# Designing a minibinder for a Parasedimentitalea marina cysteine hydrolase

The target is a cysteine hydrolase from Parasedimentitalea marina, and the sequence used may represent one domain of it.

Target sequence: MLSLVLRCLLAQPKHRDLRLAYSTHMYTPQDFDNWESLNGIDKVMFDNKMFAQGTWGHDYHPELRPDDNTIVMNPHKGLSNFWSGDAAIQLRQYGIETVIMYGMSANMCVESHARDAIENGFDVMLVADATAAAGDAAHDAAMTNFEFLAHEVVTTEQVMKRLREAKAGE

Starting binder, 66 residues: NFVILRLYGLDEYLTIYMSSGKFNLSMEGILKVMERLKDEKVQEKLRTMTLDEVAEYIEEIVKEVQ

The predicted pose of the binder on its target:
Amino acid sequence: MLSLVLRCLLAQPKHRDLRLAYSTHMYTPQDFDNWESLNGIDKVMFDNKMFAQGTWGHDYHPELRPDDNTIVMNPHKGLSNFWSGDAAIQLRQYGIETVIMYGMSANMCVESHARDAIENGFDVMLVADATAAAGDAAHDAAMTNFEFLAHEVVTTEQVMKRLREAKAGE
Amino acid sequence: NFVILRLYGLDEYLTIYMSSGKFNLSMEGILKVMERLKDEKVQEKLRTMTLDEVAEYIEEIVKEVQ
Repeated sequence: MLSLVLRCLLAQPKHRDLRLAYSTHMYTPQDFDNWESLNGIDKVMFDNKMFAQGTWGHDYHPELRPDDNTIVMNPHKGLSNFWSGDAAIQLRQYGIETVIMYGMSANMCVESHARDAIENGFDVMLVADATAAAGDAAHDAAMTNFEFLAHEVVTTEQVMKRLREAKAGE
Repeated sequence: NFVILRLYGLDEYLTIYMSSGKFNLSMEGILKVMERLKDEKVQEKLRTMTLDEVAEYIEEIVKEVQ
């Protein structure tokens, strides 16, 4: 069901034309000690020591561990790897044109990455049923915005169908 | 060419749970679950689970903190 959907998304990138990419988040002690302009979600993240180096989020589940064909981006700060990380250069150097996005939070990191990807000339496909946010209102707001932002808003089933059709054409 | 970009907005296992299309936790709920997940014994257990088992385990934690 839900876990099957996630597993299918992550199991399909065995095709040479389909790669996984991981965008992760990390703050260092220097960040926590010295950042002064904490607005909104930044203040929440800092007050709660979220994404602190060495404390979590860096040891992948075995089924999701990156392999030699996975693009592992540098951990970003704030809401987008396009600003504080290497997302743009990585995706361009791998010849990526379309970014299929999922994860969280739909109205924060996901939306920020999508807006930045669009401004960098990438097409964005949002996998709506594979996103979540802090509260239903936040998720609904994000989905409304993606109707105007994304090249396409799709379901996991629609993505899986496209992947099966591409594999069959091999 | 295209890429499937996974966005980590939280801990690995909470991201797995929430991005599976479950209804969304409040910010307070998220913070409480993340505190429970900092325990290395919990992390070790989760690493041995299938993705389905991870989702069920996190669901139980969610029920406990709400």

The site centers on two target strands, Leu18 to Ser23 and Glu97 to Met104, which both pair with the binder's opening strand. The binder's helices and loops reach the target's N-terminal helix, its Trp56 to Leu64 stretch and the region around Ala134. All structures and binding effects here are computed predictions, not measurements.

Each design mutates the current lead, initially the starting binder, and is compared with it.

## The binder strand and its neighbors

Design 1 makes Leu7Ile, near the end of the binder strand, and ranks better. Like leucine, isoleucine packs against target Val110 and His113 and forms backbone hydrogen bonds with Tyr102 and Met104, but it also reaches Met101 and Cys109. Its β-branched shape suits a strand and probably fills this largely hydrophobic pocket more fully. This design becomes the current lead.

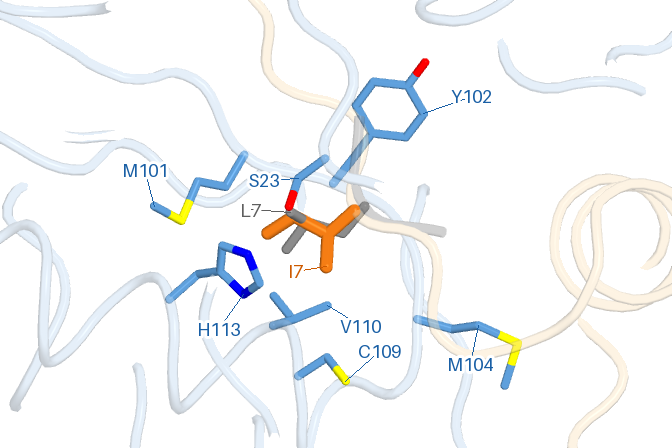
Leu7Ile beside target Met101, Cys109, Val110 and His113, with the old side chain in gray, the new one in orange and target residues in blue. Dashes in these pictures mark polar contacts in a single prediction; only those that persist from model to model count as bonds in the text.

In design 2, Tyr13Phe in the binder's first helix is predicted to be neutral. The ring stays against target His61 but leaves Trp56, which binder Asp11 now touches. The hydroxyl seems to contribute little, and the lead keeps tyrosine.

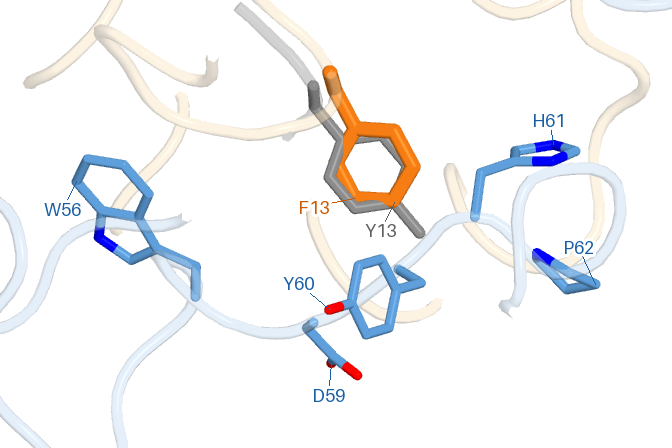
Tyr13Phe near target Trp56 and His61.

Design 3 combines Leu5Lys in the strand with Leu10Val in the following loop, and is predicted to bind far more weakly. Leu5 lies among target Ala21, Tyr22, Met73, Val99 and Met101. Lysine retains only Met101 of these, shifts toward Ser23 and His113, and loses the backbone bond to Tyr102. Val10 trades target Met104 for Trp56. A charge in hydrophobic surroundings is a plausible cause, though the two effects cannot be separated. Both mutations are dropped.

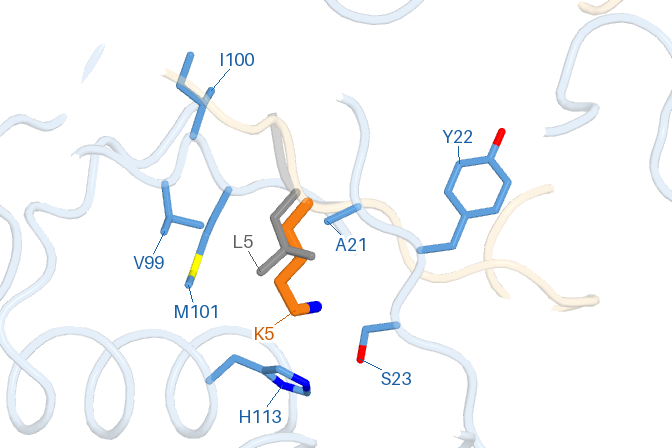
Leu5Lys among target Ala21, Tyr22, Val99, Met101 and His113.

With Leu10Lys alone, design 4 ranks worse. Lysine touches target Gly57 instead of Met104, and neighboring binder Gly9 loses its backbone bond to Met104. Leucine, which stays, may help hold the loop down where the strand ends.

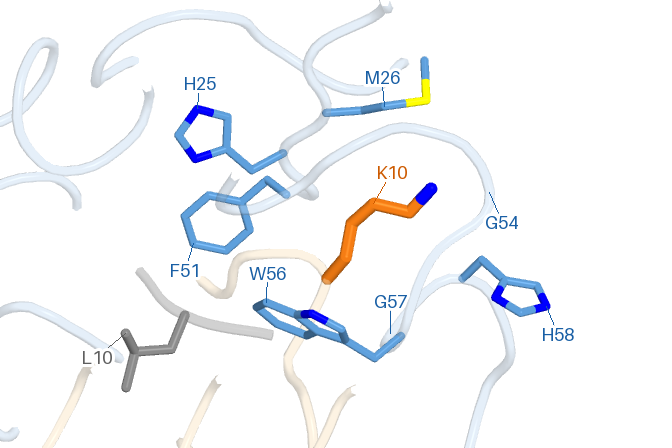
Leu10Lys near target Trp56 and Gly57, with the old binder laid onto the new pose.

## Around the target's Tyr22 and Tyr60

Design 5 carries Tyr8Arg at the end of the binder strand, a mutation predicted to be beneficial. Tyrosine rests against target Tyr22, Thr24 and Tyr60. Arginine gives up both aromatic neighbors, keeps Thr24 and the backbone bond to Ser23, and adds hydrogen bonds to the backbone of His58 and Asp59. A long hydrogen-bond donor appears to suit these carbonyls better than a ring does. Arg8 joins Ile7 in the current lead.

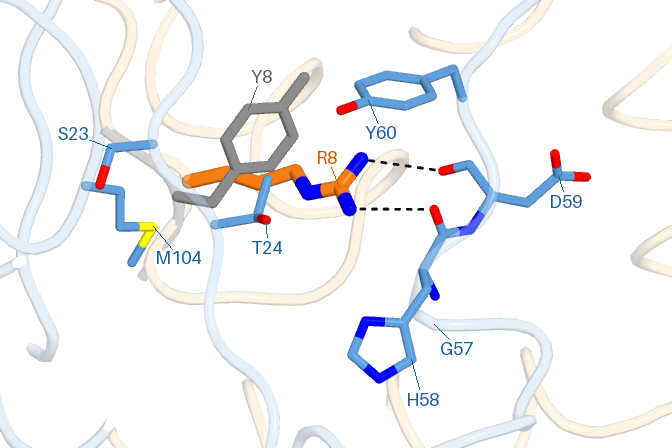
Tyr8Arg near target Thr24, His58, Asp59 and Tyr60.

Arg6Gly, in the strand, makes design 6 less likely to bind, by the model. The backbone bonds to target Ala21 and Ser23 survive, but nothing is left at this position to pack against Tyr22 and Tyr102. Lost packing and glycine's flexibility could both contribute, even though binder Arg8 picks up target Tyr22 and Tyr60. Arg6 is retained.

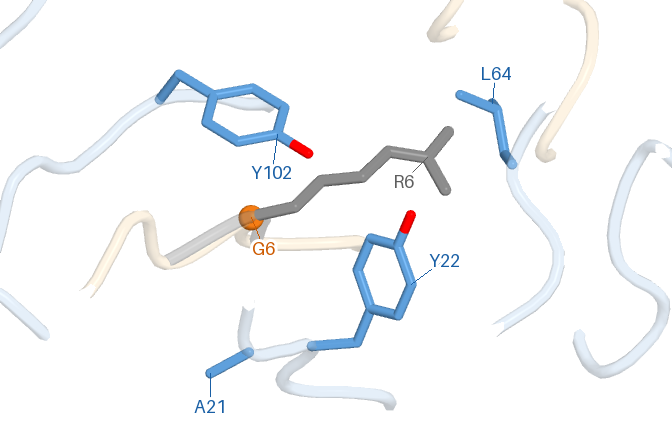
Arg6Gly between target Tyr22 and Tyr102.

Design 7 applies Tyr13Phe to the lead that now carries Arg8, and ranks about the same. Either ring lies against target His61, again suggesting that the hydroxyl is dispensable. The lead is unchanged.

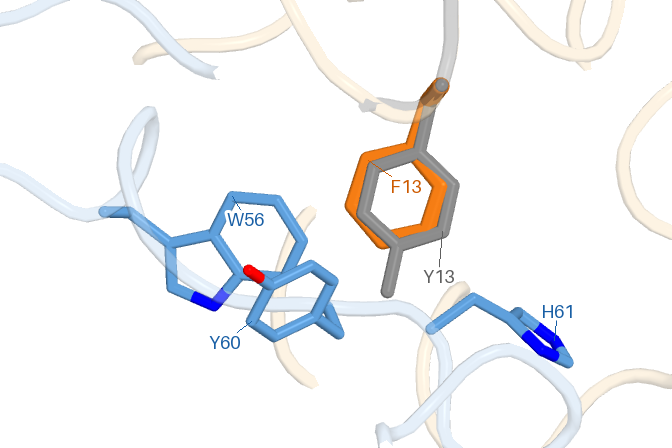
Tyr13Phe beside target Trp56, Tyr60 and His61.

In design 8, Glu12Phe in the first helix is predicted to be strongly deleterious. Phenylalanine still packs against target Tyr60 and His61 and adds Leu64, but it cannot reproduce glutamate's hydrogen bond to the His61 backbone. Binder Arg8 also loses its bond to target Asp59, and binder Ile16 slips off His61. Extra hydrophobic contact apparently cannot replace this polar network, and Glu12 stays.

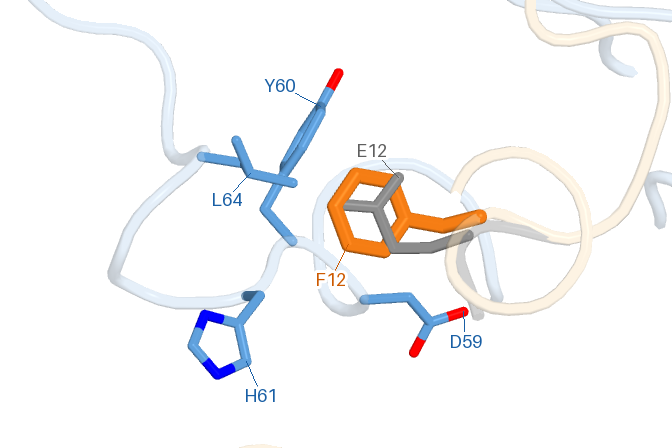
Glu12Phe beside target Tyr60, His61 and Leu64.

## The strand pockets and the surrounding helices and loops

Design 9 pairs two strand mutations, Val3Tyr and Ile7Asn, and ranks far worse. The bulky tyrosine reaches target Met73 and Leu91 but loses Arg19, Leu20 and the backbone bond to Thr98. Asparagine leaves the Ile7 pocket, loses the backbone bonds to target Tyr102 and Met104, and only grazes nearby residues. Strand pairing is disturbed at both ends, so either mutation could be responsible. Neither is kept.

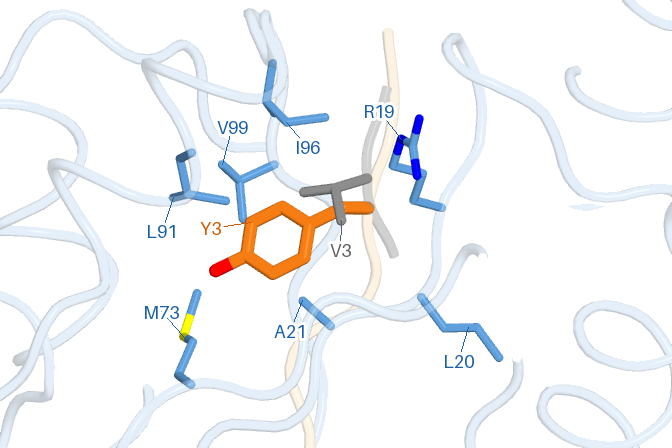
Val3Tyr among target Ala21, Met73, Leu91, Ile96 and Val99.

Met27Glu in the second helix and Arg47Met in the third make up design 10, which is predicted to bind much more weakly. Met27 covers target Val44 and Ala134, whereas glutamate finds no lasting partner. Met47 touches target Pro62 but forfeits arginine's salt bridge to Asp59. A hydrophobic contact and a charge pair disappear together, leaving their shares of the damage unknown. The lead keeps both original residues.

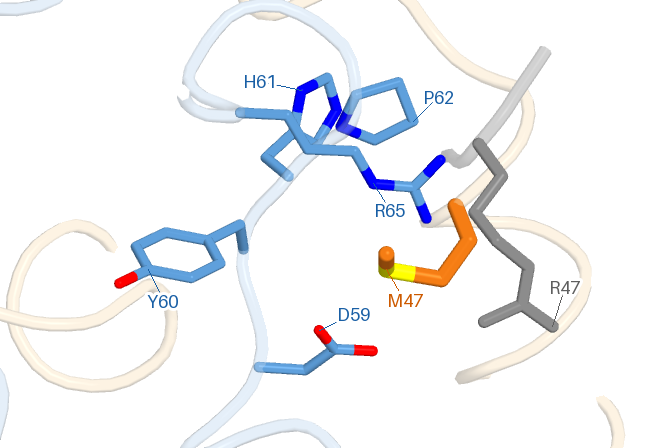
Arg47Met near target Asp59 and Pro62.

Design 11 lengthens an acidic side chain in the loop after the strand with Asp11Glu, which is predicted to be harmless. Both residues rest on target Trp56, so the added length seems to offer little. Asp11 remains.

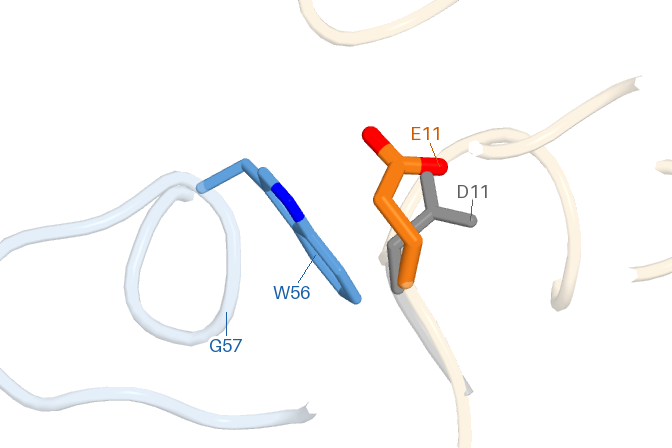
Asp11Glu beside target Trp56 and Gly57.

For design 12, Glu12Leu is predicted to be very harmful. Leucine touches only target Leu64, giving up Tyr60, His61 and the hydrogen bond to the His61 backbone. As with phenylalanine, binder Arg8 loses target Asp59 and binder Ile16 loses His61. Two differently shaped hydrophobic residues fare alike, which points to glutamate's carboxylate as the important feature. The mutation is discarded.

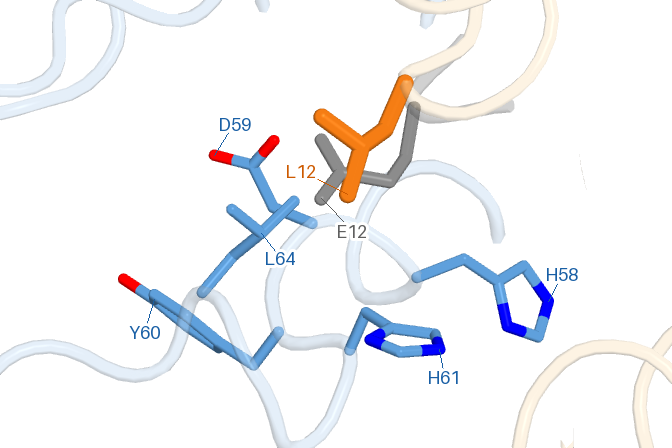
Glu12Leu near target Tyr60, His61 and Leu64.

Design 13 places Met49Arg in the loop before the fourth helix, and its rank is essentially unchanged. This residue bonds to target His61 through its own backbone, which arginine does equally well. The side chain appears to matter little, and the lead keeps methionine.

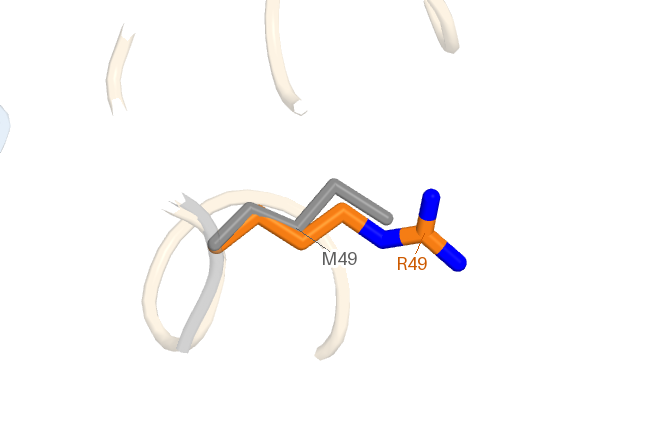
Met49Arg, with no target residue close enough to be drawn.

## The strand's ends and the target's N-terminal region

Design 14 brings together Phe2Ile at the start of the strand and Ser19Ile in the first helix, and is predicted to bind more tightly. Phe2 packs against target Thr98, Ile100 and Leu163. Isoleucine keeps Ile100, exchanges the others for Leu18, and gains backbone bonds to Asp17 and Arg19, extending the strand pairing. Ile19 keeps serine's contact with target Gly103 and adds Ala130. Longer pairing and added hydrophobic contact are both plausible explanations, but neither mutation is tested alone. Both enter the current lead.

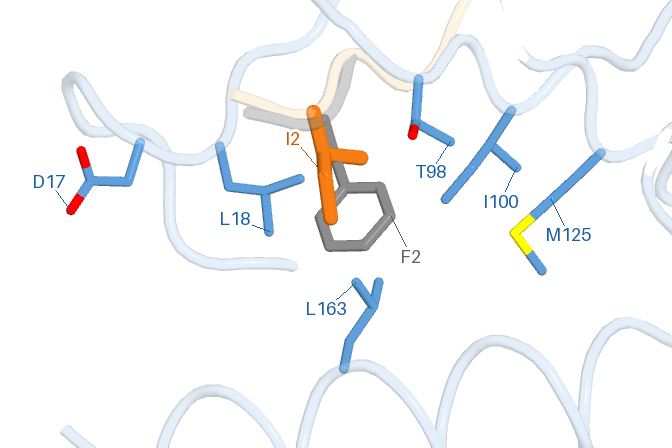
Phe2Ile near target Asp17, Leu18, Thr98, Ile100 and Leu163.

Design 15, with Arg6Gly and Asp11His, ranks worse. Gly6 again keeps its backbone bonds while losing the packing against target Tyr22 and Tyr102. His11 touches target Trp56 instead of Gly57, and binder Arg8 loses His58. Since Arg6Gly ranks worse by itself in design 6, it is the likelier cause. The lead stands.

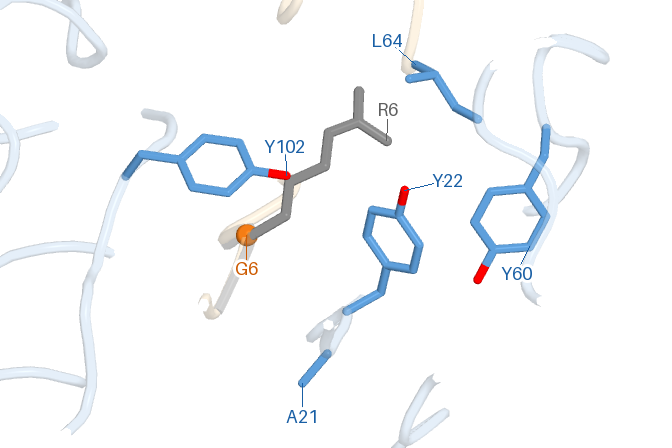
Arg6Gly near target Tyr22, Tyr60 and Tyr102.

In design 16, Asp11His comes with Ser20Glu in the first helix, and the pair is predicted to be neutral. His11 touches target Trp56 as well as Gly57. Where Ser20 rests against target Leu2, glutamate hydrogen-bonds to the backbone from Ser3 through Leu6, as acidic side chains often do at the start of a helix. The contacts do not explain why these bonds bring no net gain. Neither mutation is adopted.

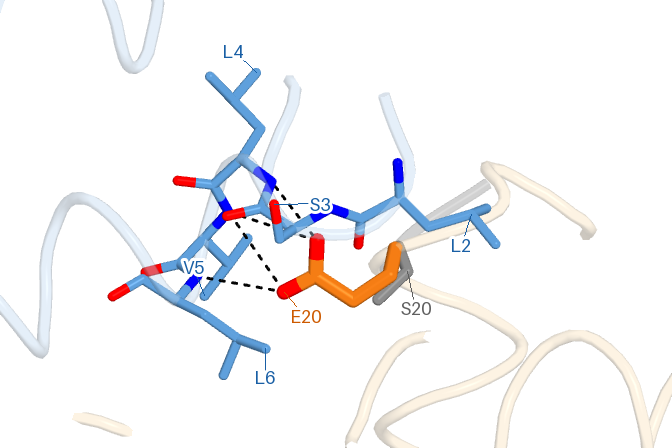
Ser20Glu beside target Leu2 through Leu6.

Design 17 makes Asp52Glu in the fourth helix and is about as likely to bind as the current lead, by the model. Aspartate's hydrogen bond to target Ser3 and salt bridge to Arg7 give way to a contact with Met1. These polar links therefore seem to count for little, and the lead keeps Asp52.

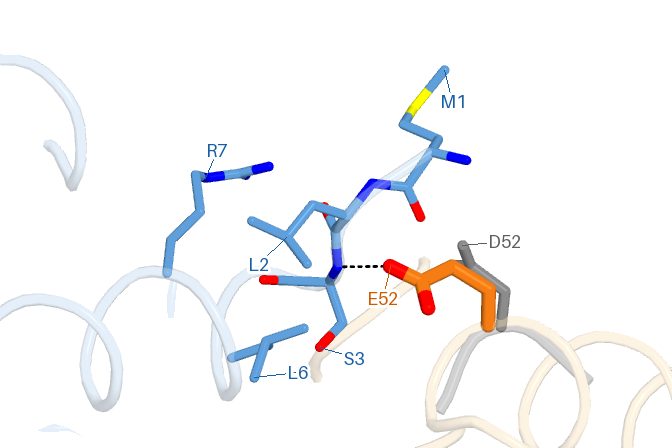
Asp52Glu near target Met1, Ser3 and Arg7.

## The whole interface

The best design overall is design 14, which carries Phe2Ile, Leu7Ile, Tyr8Arg and Ser19Ile. It ranks far better than the starting binder, and its interface is predicted with confidence.

Final binder sequence: NIVILRIRGLDEYLTIYMISGKFNLSMEGILKVMERLKDEKVQEKLRTMTLDEVAEYIEEIVKEVQ

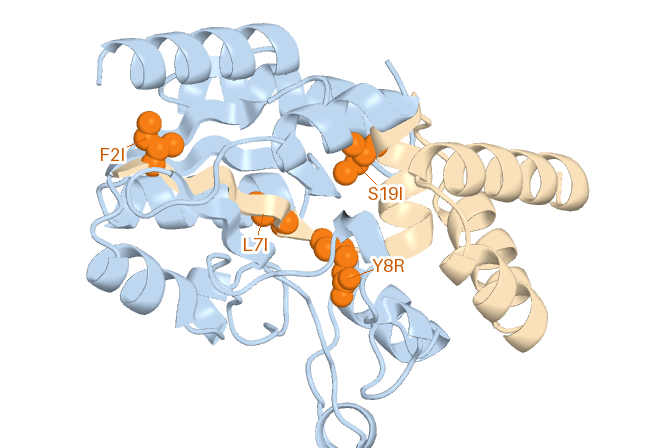
The final complex, with the target in pale blue, the binder in pale orange and side chains that differ from the start as orange spheres.

## What this target wants from a binder

The predictions favor a binder strand paired with both target strands and lined with aliphatic side chains. Isoleucine is preferred to leucine at binder position 7, facing target Met101, Cys109, Val110 and His113. Val3 and Leu5 are worth keeping, although the evidence against a large ring at 3, a charge at 5 or a polar residue at 7 comes from double mutants. Position 6 needs a side chain that can lie against target Tyr22 and Tyr102, so glycine is best avoided. Isoleucines at binder positions 2 and 19 are favored as a pair.

Along target His58 to His61, the predictions favor polar side chains that bond to the backbone: arginine at binder position 8 and glutamate at 12. Hydrophobic replacements at 12 are the most harmful single mutations modelled. Binder position 10 does better with leucine on target Met104 than with lysine. Binder Met27 on the Val44 and Ala134 patch and binder Arg47 opposite Asp59 are also best preserved, since changing them together is predicted to be very harmful.

Binder positions 11, 13, 20, 49 and 52 appear to tolerate the substitutions tried, with no predicted gain. The modelled interface rests mainly on the paired strand, its hydrophobic packing, and the hydrogen bonds from binder Arg8 and Glu12.